# Substitutions in a minibinder against uracil phosphoribosyltransferase

The target is uracil phosphoribosyltransferase from Streptomyces coelicolor.

Target sequence: MRLHVVDHPLVAHKLTTLRDQRTDSATFRRLADELVTLLAYEATRDVRTEQVDIHTPVSRTTGVKLSHPRPLVVPILRAGLGMLDGMVRLLPTAEVGFLGMVRNEETLQASTYATRMPDDLSGRQVYVLDPMLATGGTLVASIRELIKRGADDVTAVVLLAAPEGVELMERELAGTPVTVVTASVDERLNEQGYIVPGLGDAGDRMYGAAE

Starting binder sequence: MTEAERAAQLLREIDQVFDRIMAAAEAQERRHGHGNSKVNEAKALVHDLRIQLEYHNKPPRLLQVLKPFLENVLEAVRQQ

Predicted complex (target, then binder):
Amino acid sequence: MRLHVVDHPLVAHKLTTLRDQRTDSATFRRLADELVTLLAYEATRDVRTEQVDIHTPVSRTTGVKLSHPRPLVVPILRAGLGMLDGMVRLLPTAEVGFLGMVRNEETLQASTYATRMPDDLSGRQVYVLDPMLATGGTLVASIRELIKRGADDVTAVVLLAAPEGVELMERELAGTPVTVVTASVDERLNEQGYIVPGLGDAGDRMYGAAE
Amino acid sequence: MTEAERAAQLLREIDQVFDRIMAAAEAQERRHGHGNSKVNEAKALVHDLRIQLEYHNKPPRLLQVLKPFLENVLEAVRQQ
Repeated sequence: MRLHVVDHPLVAHKLTTLRDQRTDSATFRRLADELVTLLAYEATRDVRTEQVDIHTPVSRTTGVKLSHPRPLVVPILRAGLGMLDGMVRLLPTAEVGFLGMVRNEETLQASTYATRMPDDLSGRQVYVLDPMLATGGTLVASIRELIKRGADDVTAVVLLAAPEGVELMERELAGTPVTVVTASVDERLNEQGYIVPGLGDAGDRMYGAAE
Repeated sequence: MTEAERAAQLLREIDQVFDRIMAAAEAQERRHGHGNSKVNEAKALVHDLRIQLEYHNKPPRLLQVLKPFLENVLEAVRQQ
């Protein structure tokens, strides 16, 4: 497991606005989408391409396109779905997969209850989307499910991380082909499980406090 | 059919799958007197997806993947 904290002044600026409690929901949604795209740009630096011959209005030339097998984008449901637009805008030919995860109330272990994705993920670059790496339990369980399906190149894109969640991922995914890309590793989790200083609950910030 | 028309049709179909998931969840709750974690998660997913689809336009190709996934969610709920 590797950690990449994106150190870019525009990422920091947009994140600051997302943190500010005065930022309204419409602005929050727009900036979160922009931040996802910037983080995904950094996260896809090594995306695999193949050559393609094209004609510009001026001449013939050789360019690139995303190679096969296509990258797979997996939003961690439910919260990661809001990141999907920014990611697929960047990777317009990527495949999308879905995992439905549930936590056992007694053991607190997560498992799948529904899936829609290729059966074999070997040789495919997989991008996992989750807005917040807080405790890390759901993200770890989801990535383990992908590795079970043969995933050998997994990149998790998160907006914010707590050190507790990073530590869990380092421990539970040691020796695995996983990279975490984030805008910030914040100070800690509080007693309520919120990232501090954080930005609050991402769903509430995006859509209002809905029940 | 235009892209907008395809998206609208897929959204109507997805809304029907949402209704079927909610009906299956209610049937399970009636049989057992309470929901279980999978049924509760499926209901929360429907709630959140309705909100997100209201605020975000999705191209038909994403809706075409989402619908079969939701059909798998429906089947998982029916098995509870």

All structures and changes in binding described here are computed predictions, not measurements.

1. Changing the binder's serine 37 to tryptophan and alanine 44 to glutamine is expected to give a weaker binder, so the start remains the parent, the best design so far. Trp37 spreads across target residues Val102 to Glu105, while Gln44 lies against target Arg78 as alanine did. Binder Lys38, Leu62 and Ala76 lose packing, which may outweigh the added contact.

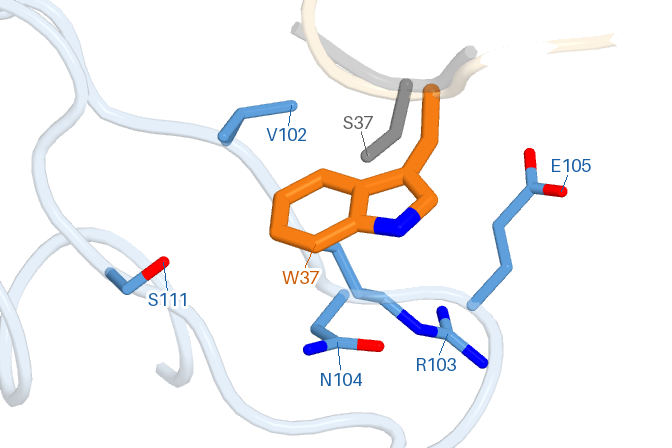
Serine 37 to tryptophan near target Val102 to Glu105, with the old side chain gray, the new one orange and target residues blue. Here and below, any dashes link polar atoms that lie close in one sampled model; the description keeps to bonds found in a majority of the models.

2. With lysine 38 to tryptophan and histidine 56 to valine, the candidate is expected to be a stronger binder and becomes the parent. Trp38 keeps lysine's contacts with target Val102 and Tyr113, a patch that plausibly prefers a nonpolar partner. Val56 gives up a hydrogen bond to target Tyr207 and only grazes Leu81 and Asp85. Neither substitution can be credited alone.

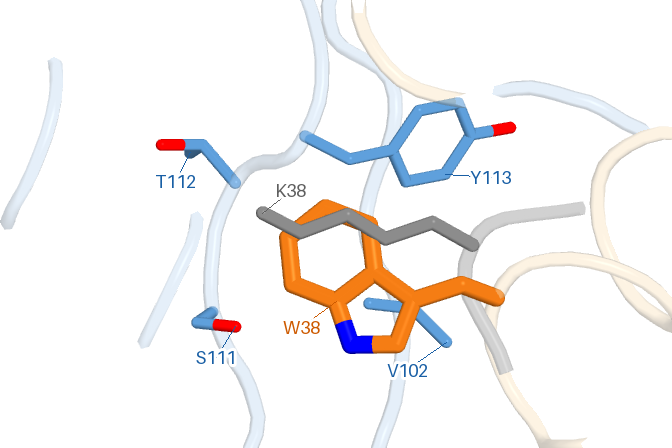
Lysine 38 to tryptophan beside target Val102 and Tyr113.

3. Serine 37 to alanine, alanine 44 to arginine, valine 56 to alanine and leucine 62 to threonine are expected to make a far weaker binder. Arg44 brings a positive charge close to target Arg78. Thr62 trades packing against target Leu84, Val96 and Phe98 for a hydrogen bond to Asp85. Repulsion and lost hydrophobic contact are both likely costs, and the parent stays.

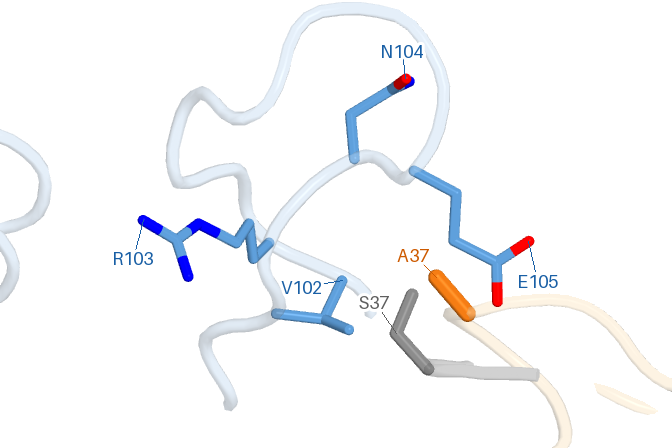
Serine 37 to alanine near target Val102 to Glu105.

4. The candidate carrying isoleucine 51 to methionine and asparagine 72 to isoleucine is expected to be a much weaker binder and is dropped. Met51 still meets target Tyr207. Ile72 touches target Ala114, but its side chain cannot replace asparagine's hydrogen bond to the Thr115 backbone, which may explain part of the decline.

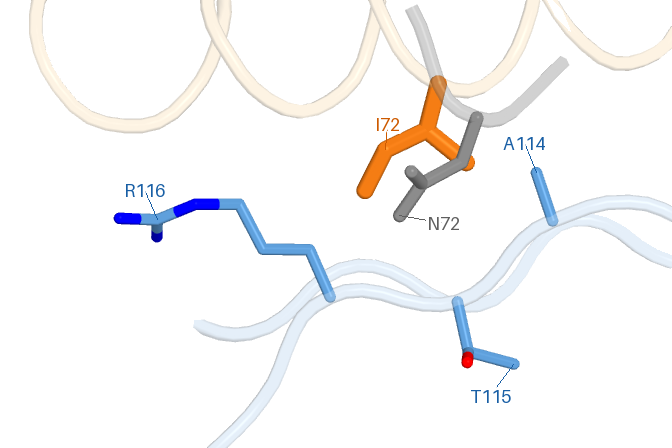
Asparagine 72 to isoleucine beside target Ala114, Thr115 and Arg116.

5. Tryptophan 38 to isoleucine and tyrosine 55 to phenylalanine leave expected binding about the same, and the parent is kept. Ile38 retains the contacts with target Val102 and Tyr113, and Phe55 those with target Arg29 and Tyr207. Neither the large indole ring nor the tyrosine hydroxyl appears essential.

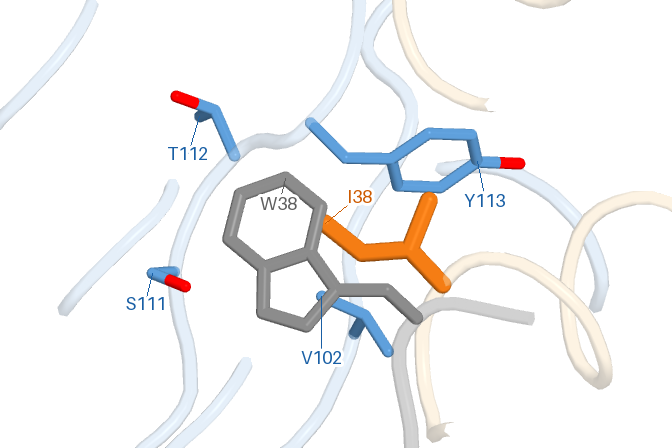
Tryptophan 38 to isoleucine beside target Val102 and Tyr113.

6. Combining serine 37 to proline, tryptophan 38 to valine, tyrosine 55 to histidine and valine 65 to threonine is expected to give a comparable binder, so the parent stands. Pro37 meets target Val102 while Val38 keeps only Tyr113, perhaps sharing tryptophan's former role. Thr65 holds target Phe98 but loses Arg116, and His55 merely brushes target Arg29. The contacts do not explain why these losses cost so little.

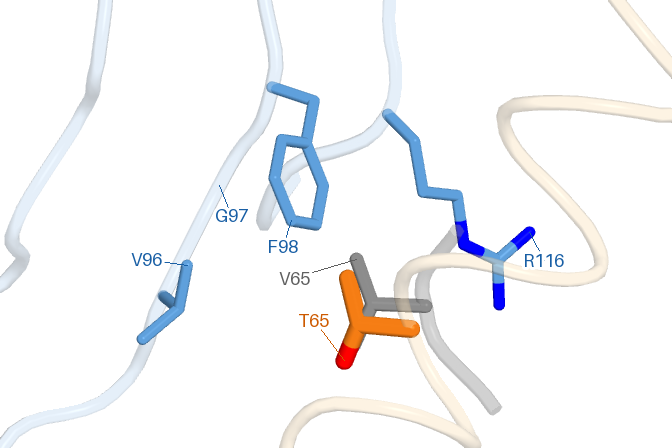
Valine 65 to threonine near target Val96, Phe98 and Arg116.

7. Glutamate 41 to alanine, glutamine 52 to glutamate, leucine 66 to isoleucine and valine 73 to isoleucine yield what is expected to be a far weaker binder. Ala41 loses the salt bridge to target Arg78. Glu52 hydrogen-bonds to target Tyr207 instead of the Arg78 backbone and sits near the target's negatively charged Asp33. The binder shifts on the target, yet both isoleucines keep the old partners, making the charge changes the likelier causes. The parent is retained.

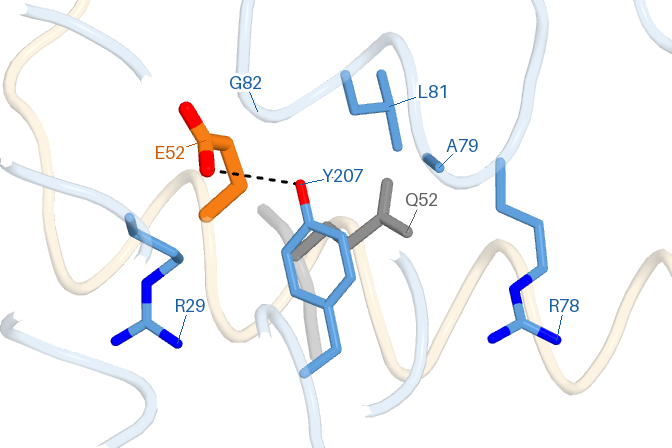
Glutamine 52 to glutamate among target Arg78, Leu81 and Tyr207.

8. This candidate changes alanine 44 to glutamate, tyrosine 55 to phenylalanine, arginine 61 to tyrosine and valine 65 to threonine. It is expected to be a slightly weaker binder and is set aside. Glu44 adds a salt bridge to target Arg78, and Phe55 packs as before. However, Tyr61 loses arginine's hydrogen bonds to the target backbone at Pro92 and Ala94, and Thr65 loses target Arg116, which may tip the balance.

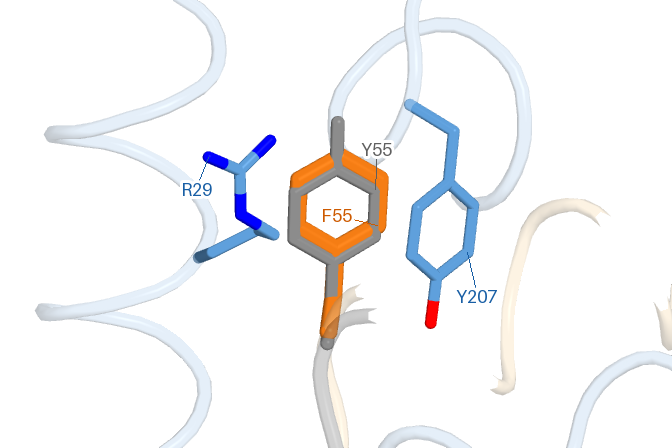
Tyrosine 55 to phenylalanine beside target Arg29 and Tyr207.

9. After glutamate 41 to glutamine and valine 56 to arginine, a much weaker binder is expected, and the parent remains. Gln41 exchanges the salt bridge with target Arg78 for packing and a hydrogen bond to the Met101 backbone. Arg56 pairs with target Asp33 and Asp85 but also approaches Arg89. The new salt bridges apparently fail to offset the lost one and the nearby like charge.

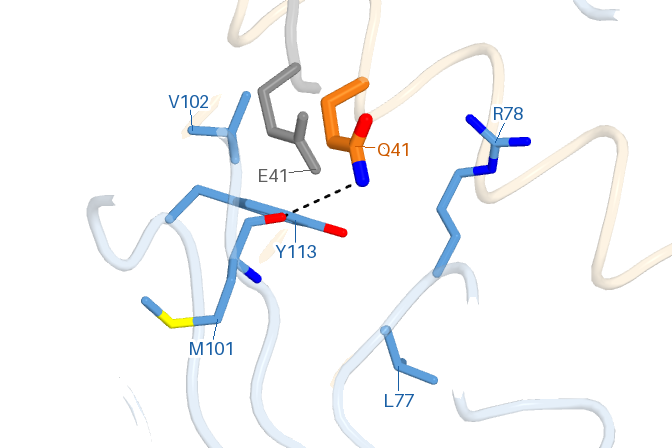
Glutamate 41 to glutamine among target Arg78, Met101, Val102 and Tyr113.

10. Lysine 58 to leucine and proline 68 to glutamate are expected to make a stronger binder, and both carry forward. Lys58 had no stable partner, whereas Leu58 rests against target Leu84. Glu68 keeps proline's contact with target Arg116 and adds a salt bridge. Each suits its neighbor's chemistry, so either or both could supply the gain.

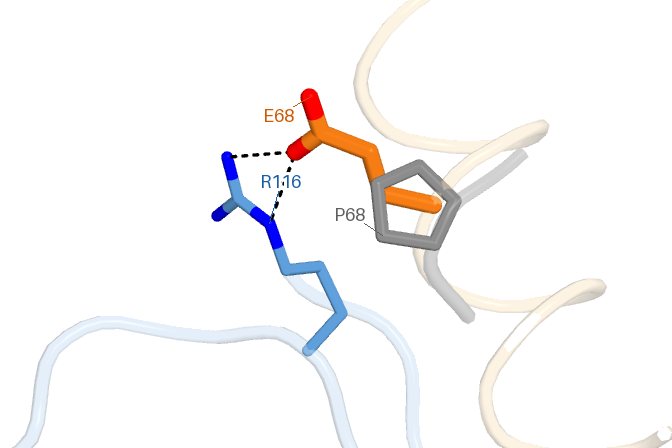
Proline 68 to glutamate beside target Arg116.

11. On this parent, alanine 44 to glutamate and valine 65 to threonine give a binder expected to be about as strong, and neither is kept. Glu44 again forms a salt bridge with target Arg78, while Thr65 preserves valine's contacts with target Phe98 and Arg116. The extra bridge may add little because binder Glu41 and Asp48 already lie by that arginine.

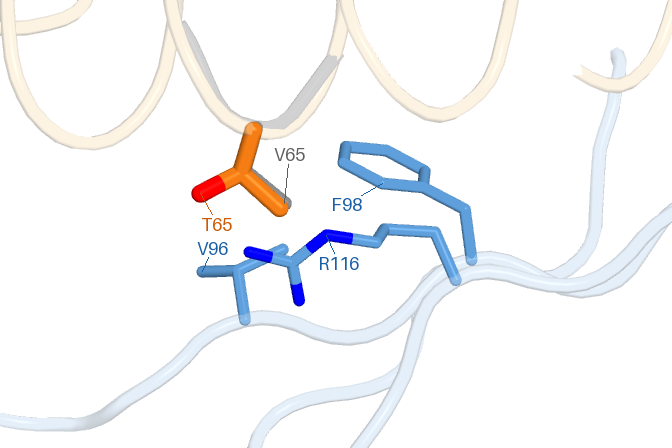
Valine 65 to threonine beside target Val96, Phe98 and Arg116.

12. With asparagine 36 to lysine, glutamine 52 to aspartate, phenylalanine 69 to methionine and asparagine 72 to methionine, the candidate is expected to be a far weaker binder and is discarded. Phe69 spans target Leu77, Phe98 to Gly100 and Ala114 to Arg116, but Met69 reaches only Leu77 and Phe98. Met72 loses the hydrogen bond to target Thr115, and Asp52 bonds to target Leu81 and Tyr207 instead of Arg78 and Gly82. Any of these could contribute, whereas binder position 36 has no lasting contact either way.

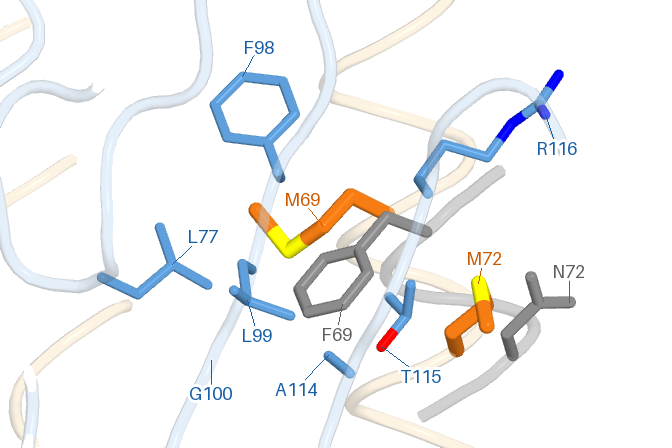
Phenylalanine 69 to methionine and asparagine 72 to methionine near target Leu77, Phe98, Thr115 and Arg116.

13. Asparagine 36 to glutamate, leucine 58 to lysine, leucine 62 to tyrosine and valine 65 to aspartate are expected to produce a weaker binder, leaving the parent in place. Glu36 finds no steady partner, and Lys58 gives up target Leu84. Tyr62 gains contacts, including a hydrogen bond to target Asp85, while Asp65 swaps packing on target Phe98 and Arg116 for a salt bridge to the latter. Lost nonpolar contact may be responsible, along with the loss of binder Glu41's bridge to target Arg78.

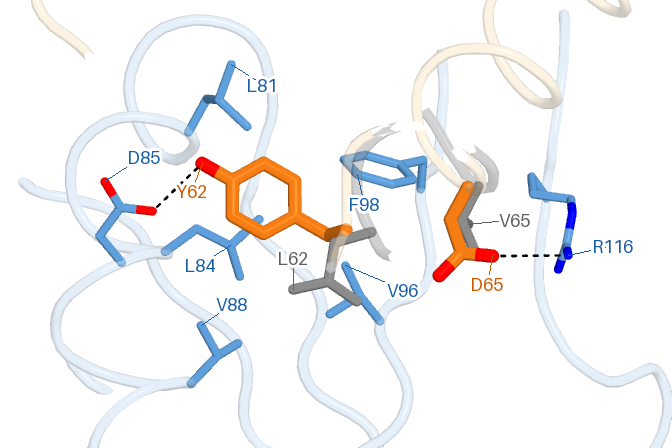
Leucine 62 to tyrosine and valine 65 to aspartate near target Asp85, Val88, Phe98 and Arg116.

14. The candidate with serine 37 to proline, leucine 49 to phenylalanine, valine 56 to leucine and leucine 62 to valine is expected to be a stronger binder and becomes the parent. Phe49 extends from target Leu81 to Leu77 and Arg78, and Leu56 adds target Leu81 and Gly82 to the existing Asp85 contact. Val62 keeps target Val88 and Val96, while Pro37 loses a hydrogen bond to target Arg103. Fuller packing around Leu81 is a plausible cause, though no substitution is tested alone.

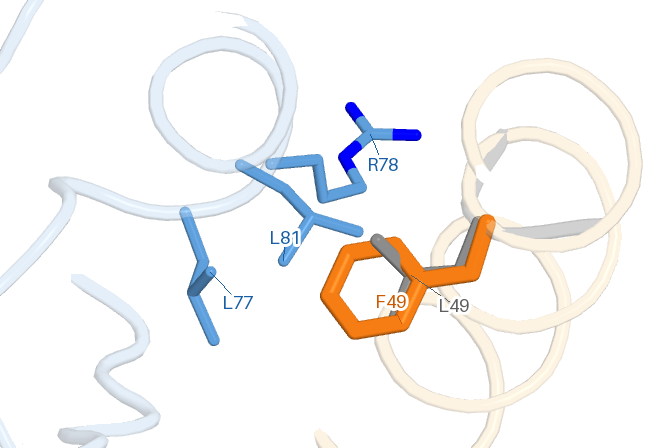
Leucine 49 to phenylalanine beside target Leu77, Arg78 and Leu81.

15. Proline 37 to methionine, leucine 45 to aspartate, glutamine 52 to tyrosine and valine 62 to isoleucine leave expected binding essentially unchanged, so the parent stays. Met37 reaches target Val102 and Asn104, and Asp45 adds a salt bridge to target Arg78 and a hydrogen bond to Tyr113. Tyr52 replaces glutamine's hydrogen bonds to the target backbone with broader packing, while Ile62 keeps valine's partners. Gains and losses may cancel.

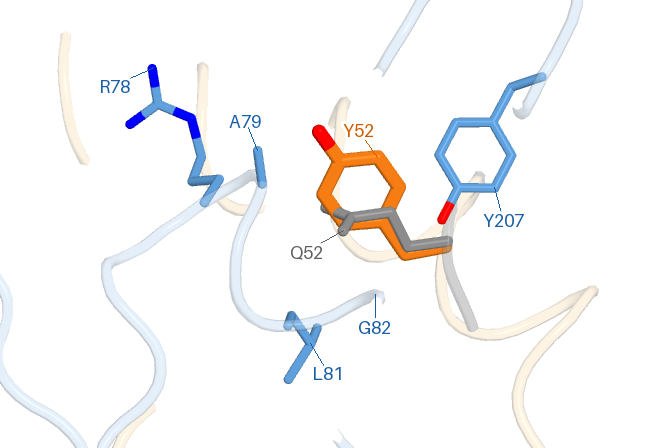
Glutamine 52 to tyrosine among target Arg78, Ala79, Leu81 and Tyr207.

16. Changing leucine 58 to tyrosine, leucine 66 to tryptophan, phenylalanine 69 to glutamate and asparagine 72 to leucine is expected to give a far weaker binder, which is not kept. Tyr58 retains leucine's partners, and Trp66 adds target Leu81 and Leu84. However, Glu69 puts a charge against the target's nonpolar Leu77 and Phe98, probably a costly placement despite a new hydrogen bond to the Arg116 backbone. Leu72 also loses the bond to target Thr115.

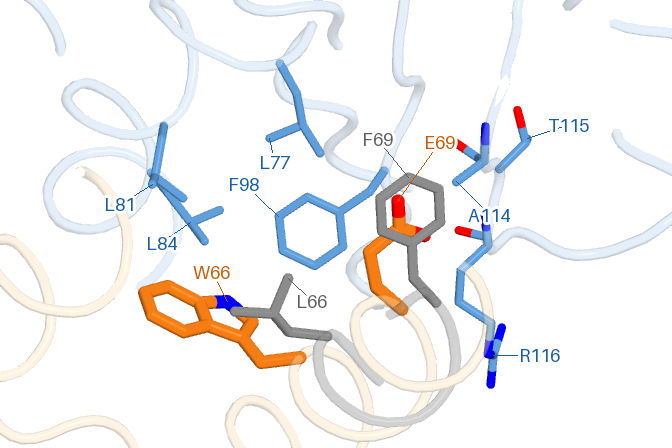
Phenylalanine 69 to glutamate and leucine 66 to tryptophan near target Leu77, Leu81, Phe98 and Arg116.

The best design overall is candidate 14, which is expected to be a far stronger binder than the start. It carries Pro37, Trp38, Phe49, Leu56, Leu58, Val62 and Glu68, accumulated through candidates 2, 10 and 14.

Final sequence: MTEAERAAQLLREIDQVFDRIMAAAEAQERRHGHGNPWVNEAKALVHDFRIQLEYLNLPPRVLQVLKEFLENVLEAVRQQ

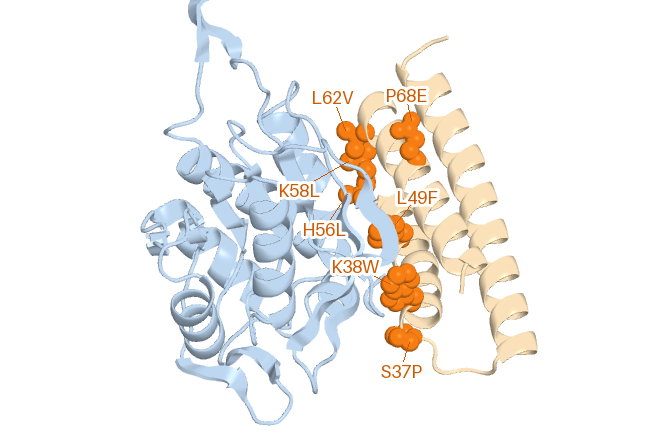
The final complex, with the target pale blue, the binder pale orange and side chains that differ from the start as orange spheres.

The predictions favor a binder with broad nonpolar packing and a few well-placed polar groups, although each position's role is inferred from grouped substitutions. They favor phenylalanine at binder position 69 against the target strands around Phe98 and Ala114, and phenylalanine at 49 with leucines at 56 and 58 along the target helix from Arg78 to Asp85. Binder position 62 suits an aliphatic side chain facing target Val88 and Val96, and position 38 accepts several hydrophobic residues beside target Tyr113.

Among polar contacts, they favor binder Glu41 and Glu68 opposite target Arg78 and Arg116, with binder Asn72, and more tentatively Arg61, bonding to the target backbone. Binder Asp48 also pairs with target Arg78 but is never varied. Binder position 52 accommodates glutamine or tyrosine.

On the binder, the predictions argue against an acid at 52, arginine at 44 or 56, polar residues at 62, and replacing Glu41, Phe69 or Asn72. An added salt bridge does not reliably improve predicted binding, especially when existing packing or hydrogen bonds are lost along the way.